Redesigning an antibody against a cyanobacterial acyl carrier protein phosphodiesterase

The target, an acyl carrier protein phosphodiesterase from Cyanophyceae: MNWLAHLLLAKPDVESRLGNLLGDLVKGRERRNLPAQFQLGLQCHQAIDSYTDSHWIVKRSKQRIRANYLRFSGILVDVFYDHLLAQNWHHYSALSLSDFTTQVYSSFTDYLEQIPLRASLIIRRMIQEDWLGSYQSFWGIETTLQRISWRITRRTNCCCDLTPAINELKEQYFEFEQDFREFFPQLTKHIQSWNFSH

The starting antibody Fv: VH: EVQLVESGGGLVQPGGSLRLSCAASGFTFSRYIMHWVRQAPGKGLEWVSAITHGGGLTYYADSVKGRFTISRDNSKNTLYLQMNSLRAEDTAVYYCARKPHPPGDGGRGIDVWGQGTLVTVSS VL: DIQMTQSPSSLSASVGDRVTITCQASQDIHDYLNWYQQKPGKAPKLLIYDADNLHTGVPSRFSGSGSGTDFTFTISSLQPEDIATYYCQQSLDYPSTFGQGTKVEIK

Predicted starting complex, target first:
Amino acid sequence: MNWLAHLLLAKPDVESRLGNLLGDLVKGRERRNLPAQFQLGLQCHQAIDSYTDSHWIVKRSKQRIRANYLRFSGILVDVFYDHLLAQNWHHYSALSLSDFTTQVYSSFTDYLEQIPLRASLIIRRMIQEDWLGSYQSFWGIETTLQRISWRITRRTNCCCDLTPAINELKEQYFEFEQDFREFFPQLTKHIQSWNFSH
Amino acid sequence: EVQLVESGGGLVQPGGSLRLSCAASGFTFSRYIMHWVRQAPGKGLEWVSAITHGGGLTYYADSVKGRFTISRDNSKNTLYLQMNSLRAEDTAVYYCARKPHPPGDGGRGIDVWGQGTLVTVSS
Amino acid sequence: DIQMTQSPSSLSASVGDRVTITCQASQDIHDYLNWYQQKPGKAPKLLIYDADNLHTGVPSRFSGSGSGTDFTFTISSLQPEDIATYYCQQSLDYPSTFGQGTKVEIK
Repeated sequence: MNWLAHLLLAKPDVESRLGNLLGDLVKGRERRNLPAQFQLGLQCHQAIDSYTDSHWIVKRSKQRIRANYLRFSGILVDVFYDHLLAQNWHHYSALSLSDFTTQVYSSFTDYLEQIPLRASLIIRRMIQEDWLGSYQSFWGIETTLQRISWRITRRTNCCCDLTPAINELKEQYFEFEQDFREFFPQLTKHIQSWNFSH
Repeated sequence: EVQLVESGGGLVQPGGSLRLSCAASGFTFSRYIMHWVRQAPGKGLEWVSAITHGGGLTYYADSVKGRFTISRDNSKNTLYLQMNSLRAEDTAVYYCARKPHPPGDGGRGIDVWGQGTLVTVSS
Repeated sequence: DIQMTQSPSSLSASVGDRVTITCQASQDIHDYLNWYQQKPGKAPKLLIYDADNLHTGVPSRFSGSGSGTDFTFTISSLQPEDIATYYCQQSLDYPSTFGQGTKVEIK
């Protein structure tokens, strides 16, 4: 799952939500150096990704992705599922998407100095440009794939452009939507149980 | 050709209201974050307000918060600024401004500006 | 709020001179710094974005450098059409603040 799902499924406090995002923004051993208040959110992030990556429905969605994107099928399905979450938002939250994102963005403002500078700059941009709200549109997903491609290219020195992969979603939209609608309630139940135990 | 054309400026008394419009053409308006920037006569540039592509989030300078409301109608390619409780210090040329979509996590400046519309607040 | 301080407030130079304008941020803004040119009676024009990137169609005599809190804008060889007021702007946080401007004139 991508950031919208992580924020929805996390405990509703700012530390849990921020910790969930830090799971994507801080890698490896540097995670242990994060303040203690974010560590539970990091564990929730890992629980979400572990459940998602091993789930047979998610494997079915990955198999819909063309072979030339095979090494990125996980990233693509995560982004596609956040689009489908945003499009079907009223089934999964009592708040409108706009009210939810506004609440989350507002809660982060006082915590940005407590996280690594690179993560802080990215989250500031997400808030200012409303990346989560943009997930409702194909344009927003296209833009998200551009941002991911840019980061992969810089980090790995590999020429990577995932932007055309939006066509995988468009061409099989109803199949991905059926997969998401079957999967997401199971993920939600699993993470609710996880949150209760932690 | 990318264009922004402001309208609705004029003379207004203190405490009055005015609504500015900005007509956008030559680009997909609904994909861009839009701004208002003003310039008092003989003074520098002052950022006033911003609105996200879908209109879901709005931001204001402290000097105008609670008095001004930014909005957009993406079906009409139009940006608005509703100005209430106007004061003499609101006298300025108001520019409609477009922020481009940057690649990656870099911030781009404002790449397209309108011609501006003059608002004069005077008794 | 992040304050932007430009220096100098005004300058006069001869055609062909190298002109340097500085901009200082009140806090670390990484490279989220833009430069604009404004001629009298006209809207501003973007020259440099993200500290050192030349905007499309801008002559190569214009350049920018810096990161963090200290930024420099340079005109390598001043031309008569470069008479204008120049502004820096930070784009890290709202409010997206501008410097007070630097007026450039020909001697």

The site was mostly helical, centered on target residues Leu121 to Asp130, with Trp139 and Trp150 also within the antibody's reach. HC and LC mark the antibody's heavy and light chains, each numbered sequentially. Every structure and every change in binding here came from computer prediction, and none was measured in a lab. Each candidate was built on, and compared with, the reference: the best design up to that point.

The first candidate was LC Y94S, in CDR-L3, where the tyrosine packed against target Gln128. Predicted binding was sharply reduced. The antibody could no longer be placed on the target with confidence, which suggested that serine was too small to stand in for the ring.

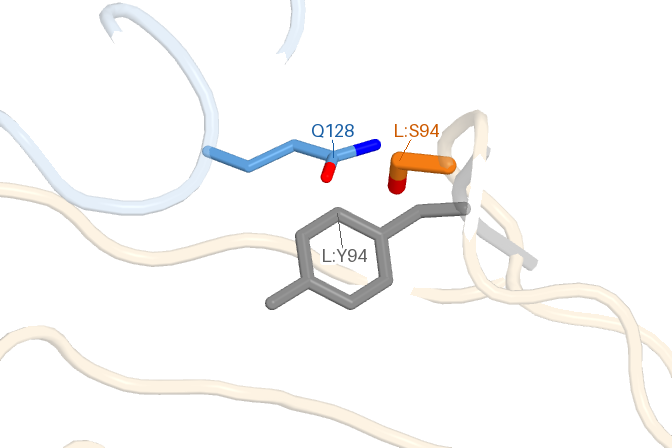
LC Y94S beside target Gln128, with the old side chain in gray, the new one in orange and target residues in blue. Here and below, any dashes link polar atoms that lie close in one sampled model; the description keeps to bonds found in a majority of the models.

LC Y94L replaced the same tyrosine, over target Gln128, with leucine. This was a far poorer predicted binder, again with no reliable binding arrangement. Leucine keeps hydrophobic bulk, so the position probably needed something more specific, such as a flat ring or its hydroxyl.

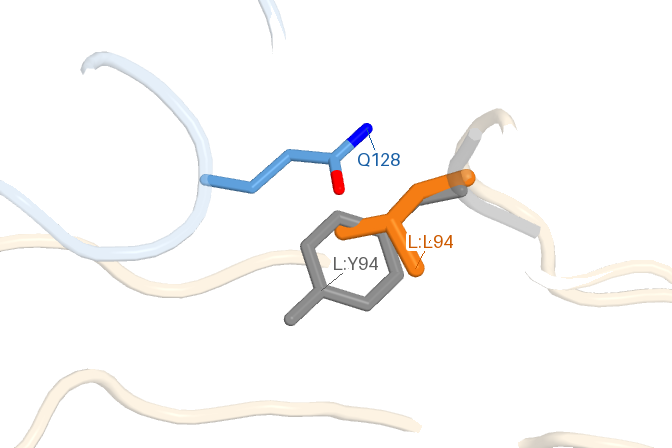
LC Y94L and target Gln128.

HC D105W changed a CDR-H3 aspartate that lay against target Trp150. Predicted binding was essentially unchanged, and the aspartate stayed. The tryptophan touched target Ile122, Trp131, Arg147, Trp150 and Arg151, and its backbone hydrogen bonded to Arg125. The extra packing may only have offset the loss of a negative charge among arginines.

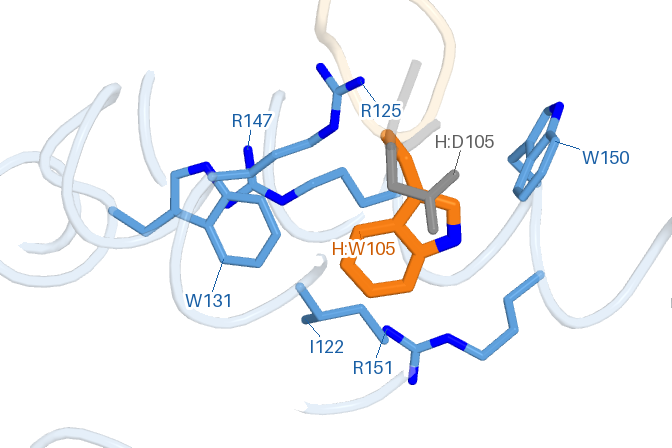
HC D105W among target Ile122, Arg125, Trp131, Arg147, Trp150 and Arg151.

In the same loop, HC H101R replaced a histidine resting on target Trp139 and Thr143. The swap was expected to make little difference and was not kept. Arginine only grazed those residues and Gln146. HC Asp105 gained a backbone hydrogen bond to target Arg125 and a salt bridge to Arg151, while LC Leu92 slipped off target Arg124, so gains and losses may have canceled.

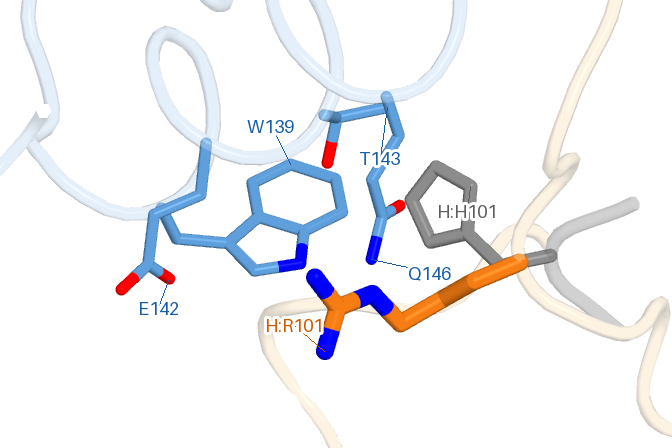
HC H101R near target Trp139, Glu142, Thr143 and Gln146.

Next door, HC P102Y changed a proline that just brushed target Glu129. Predicted binding was improved, and this became the reference. The tyrosine packed on target Arg125, and the backbones of both HC Tyr102 and HC Gly104 hydrogen bonded to that arginine. Removing proline's constraint may have let the loop settle around Arg125, whose flat, charged tip also suits an aromatic neighbor.

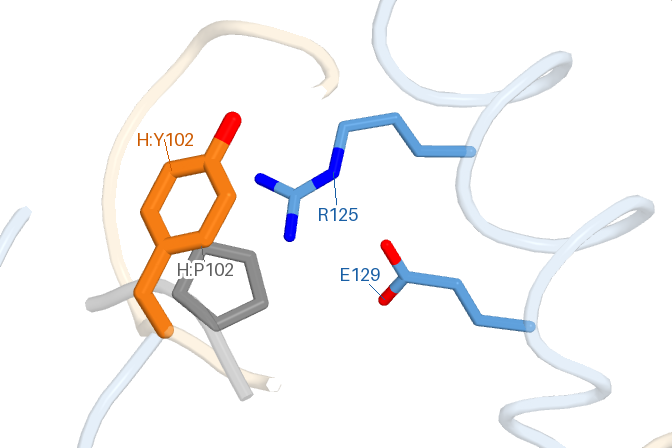
HC P102Y with target Arg125 and Glu129.

HC G56V added a side chain in CDR-H2, where glycine had only faint contact with target Ser98. The swap was predicted to stabilize the complex and was carried forward. Valine packed on Ser98, probably filling a small gap. That apparently outweighed some lost contacts: HC Leu57 with target Thr102, LC Leu92 with target Arg124, and a salt bridge the reference had between HC Asp105 and target Arg154.

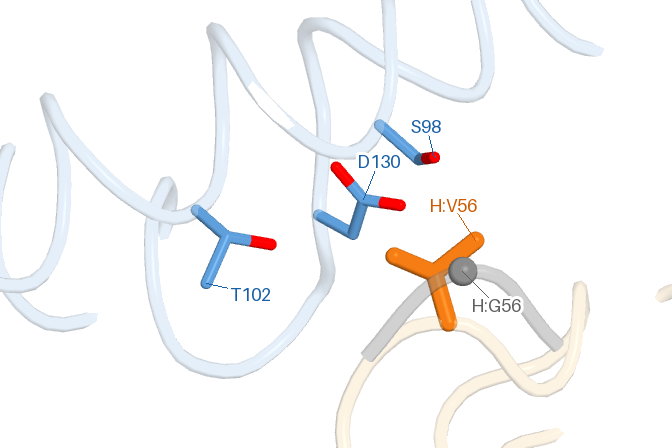
HC G56V with target Ser98, Thr102 and Asp130.

The next candidate combined HC R31L/LC Y94N. The CDR-H1 arginine had lain against target Trp139, and the tyrosine against Gln128. Together the swaps were expected to hurt badly, and the complex could not be modelled with confidence. Earlier results made the lost tyrosine a suspect, but the two effects could not be separated.

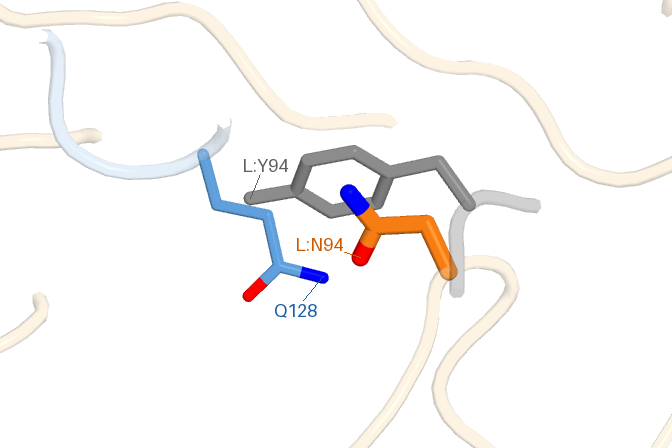
LC Y94N and target Gln128.

HC T52G removed a CDR-H2 side chain that packed on Asp130, in a target loop. Predicted binding was greatly reduced. Glycine kept no consistent contact with the target. The threonine had probably provided a close fit against that loop, and glycine's flexibility may also have loosened CDR-H2.

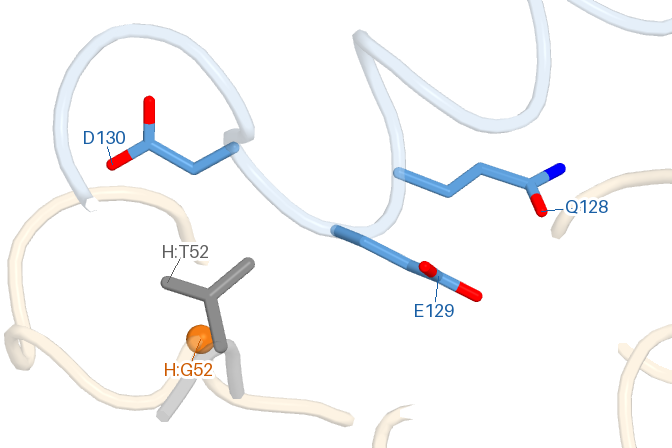
HC T52G beside target Gln128, Glu129 and Asp130.

HC L57K/Y102K introduced lysines in place of the leucine on target Tyr105 and the tyrosine whose backbone bonded to target Arg125. The pair was predicted to destabilize the complex severely. HC Lys57 still packed on Tyr105, but HC Lys102 merely skimmed target Gln146. It and HC Gly104 lost their bonds to Arg125, and HC Pro103 displaced HC Asp105 on target Trp150. A positive charge near Arg125 could have shifted the loop, though neither swap was tested alone.

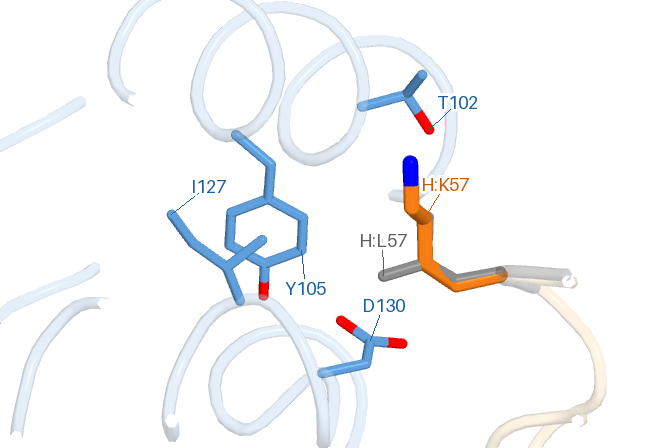
HC L57K with target Thr102, Tyr105, Ile127 and Asp130.

HC D105G/LC L92S trimmed the aspartate on target Trp150 and a CDR-L3 leucine whose backbone hydrogen bonded to target Gln128. The result was a much poorer predicted binder. LC Ser92 kept that bond, and the backbone of HC Gly105 bonded to target Arg125, but HC Tyr102 and Gly104 let go of it. HC Lys99 also ended up near Arg125, pairing like charges. A rearranged CDR-H3 was a plausible cause, although either swap might have contributed.

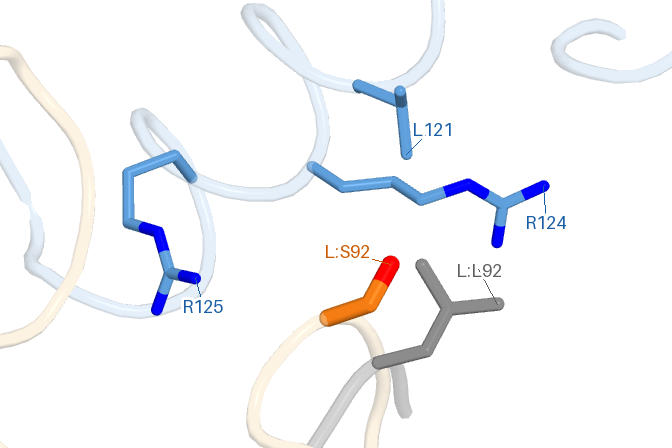
LC L92S with target Leu121, Arg124 and Arg125.

HC V56I/LC D93P altered the valine on target Ser98 and a CDR-L3 aspartate that formed a salt bridge with target Arg124. Predicted binding was reduced by a wide margin, and no dependable model of the complex emerged. Proline removes the charge and restricts the backbone, which made it the likelier culprit, but the isoleucine could not be cleared.

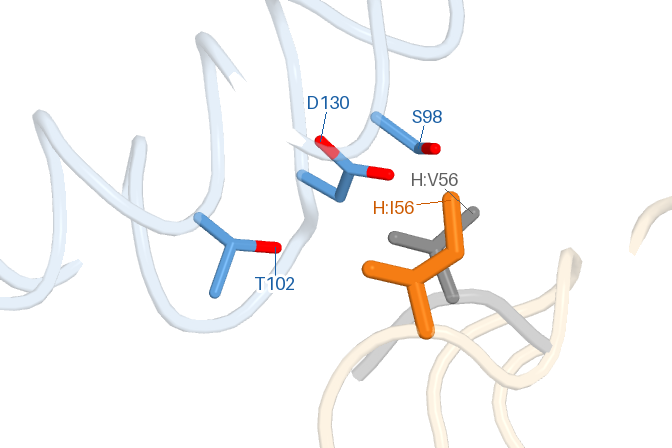
HC V56I near target Ser98, Thr102 and Asp130.

HC V56Y put an aromatic ring in place of the valine packed on target Ser98. This swap was expected to hurt. Tyrosine still touched Ser98, and LC Leu92 even regained target Arg124, so the contacts did not explain the decline. Since valine had also beaten glycine, the spot may have suited a compact side chain.

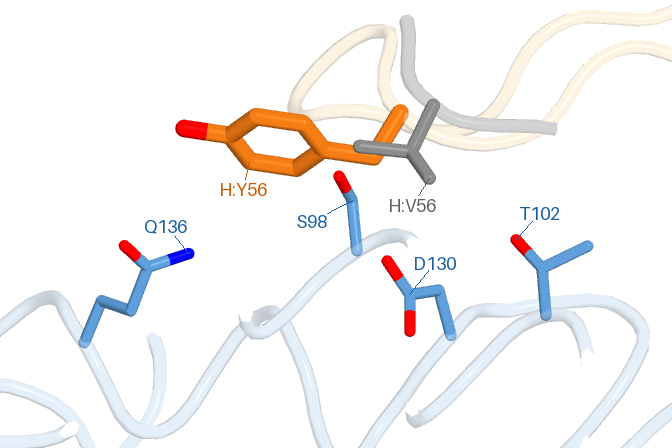
HC V56Y with target Ser98, Thr102, Asp130 and Gln136.

HC R31H/R108P changed the arginine on target Trp139 and a CDR-H3 arginine with no lasting target contact. This candidate was a better predicted binder and took over as the reference. HC His31 both packed on Trp139 and hydrogen bonded to it, while HC Pro108 stayed clear of the target. HC Asp105 recovered its salt bridge with target Arg154, and LC Leu92 and Asp93 packed on target Arg124. The new hydrogen bond, a stiffer loop, or less positive charge facing an arginine-rich site could each have helped; the credit belonged to the pair.

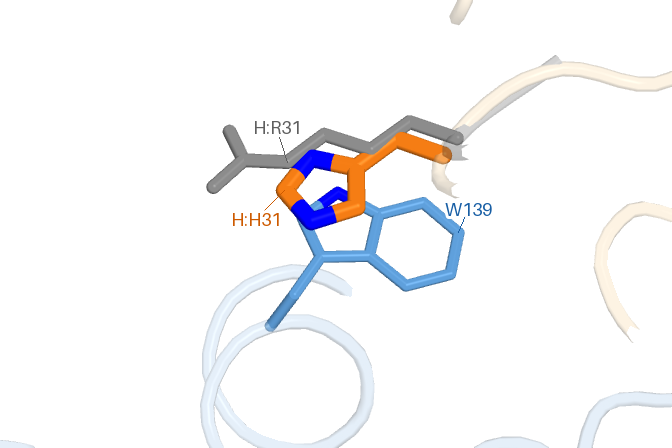
HC R31H and target Trp139.

LC Y94N was then tried alone, replacing the ring on target Gln128. Predicted binding was reduced. Asparagine hardly reached Gln128, and LC Asp93 lost its packing on target Arg124, though the backbone of HC Gly106 gained a bond to target Arg125. Like serine and leucine, asparagine probably could not supply tyrosine's broad, flat surface.

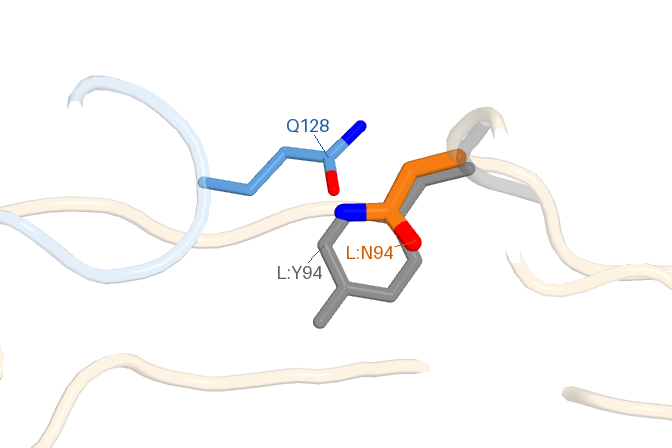
LC Y94N next to target Gln128.

HC H31F exchanged the histidine that packed on and hydrogen bonded to target Trp139 for phenylalanine. The swap was predicted to destabilize the complex. Packing survived, but the hydrogen bond was gone, as was the salt bridge from HC Asp105 to target Arg154. This suggested that histidine's polar nitrogens mattered beyond its ring shape.

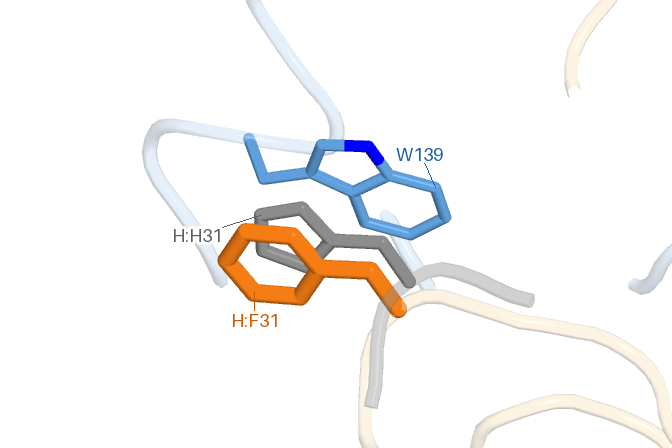
HC H31F against target Trp139.

HC H101I replaced a histidine that by now only lightly touched target Trp139 and Thr143. Predicted binding stayed about level, so the reference stood. Isoleucine packed on target Glu129 and Trp139, and the backbone of HC Gly106 bonded to target Arg125. With histidine, arginine and isoleucine all faring alike, this position seemed tolerant.

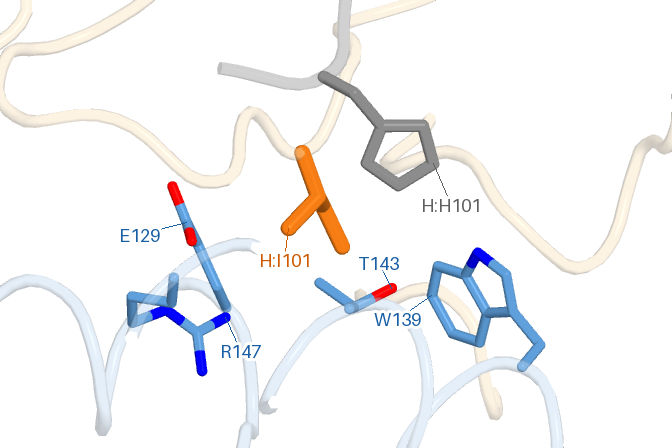
HC H101I with target Glu129, Trp139, Thr143 and Arg147.

The best design overall carried HC R31H/G56V/P102Y/R108P with the original LC. It was a far better predicted binder than the start, and its interface was modelled with confidence.

Its sequence: VH: EVQLVESGGGLVQPGGSLRLSCAASGFTFSHYIMHWVRQAPGKGLEWVSAITHGGVLTYYADSVKGRFTISRDNSKNTLYLQMNSLRAEDTAVYYCARKPHYPGDGGPGIDVWGQGTLVTVSS VL: DIQMTQSPSSLSASVGDRVTITCQASQDIHDYLNWYQQKPGKAPKLLIYDADNLHTGVPSRFSGSGSGTDFTFTISSLQPEDIATYYCQQSLDYPSTFGQGTKVEIK

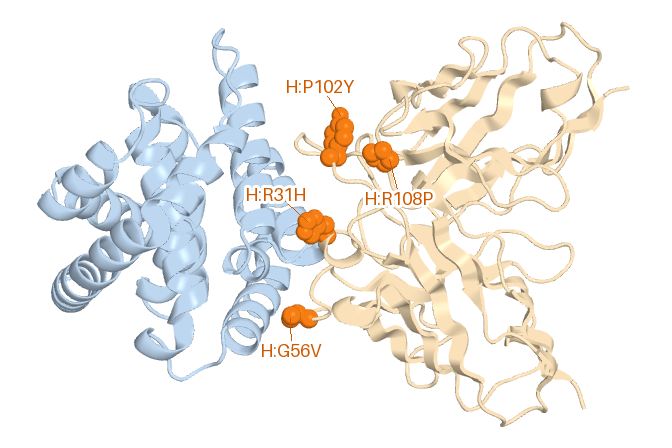
The whole final complex, with the target in pale blue, the binder in pale orange and the side chains that differ from the start as orange spheres.

For this target, the predictions favored a CDR-H3 whose backbone held target Arg125, with tyrosine at HC 102 beside HC Gly104. They favored tyrosine at LC 94 over target Gln128, threonine at HC 52 against target Asp130, a compact valine at HC 56 on target Ser98, and a ring able to hydrogen bond at HC 31, facing target Trp139. That histidine arrived together with proline at HC 108, whose own contribution remained unknown.

Other contacts supported the modelled interface without being shown to be essential. LC Asp93 and HC Asp105 paired with target Arg124 and Arg154, and HC Ile33 and His53 met target Glu129. HC Leu57 lay on target Tyr105, LC His30 on target Leu117 and Leu121, and LC Leu92 on target Arg124 and Gln128.

The predictions argued against serine, leucine or asparagine at LC 94, glycine at HC 52, tyrosine at HC 56 and phenylalanine at HC 31. Less certainly, because these swaps came in pairs, they discouraged lysine near target Arg125, proline at LC 93, and trimming HC 105 and LC 92 together. Extra packing at HC 101 or HC 105 brought no predicted gain, so a longer list of contacts was not enough reason to keep a swap.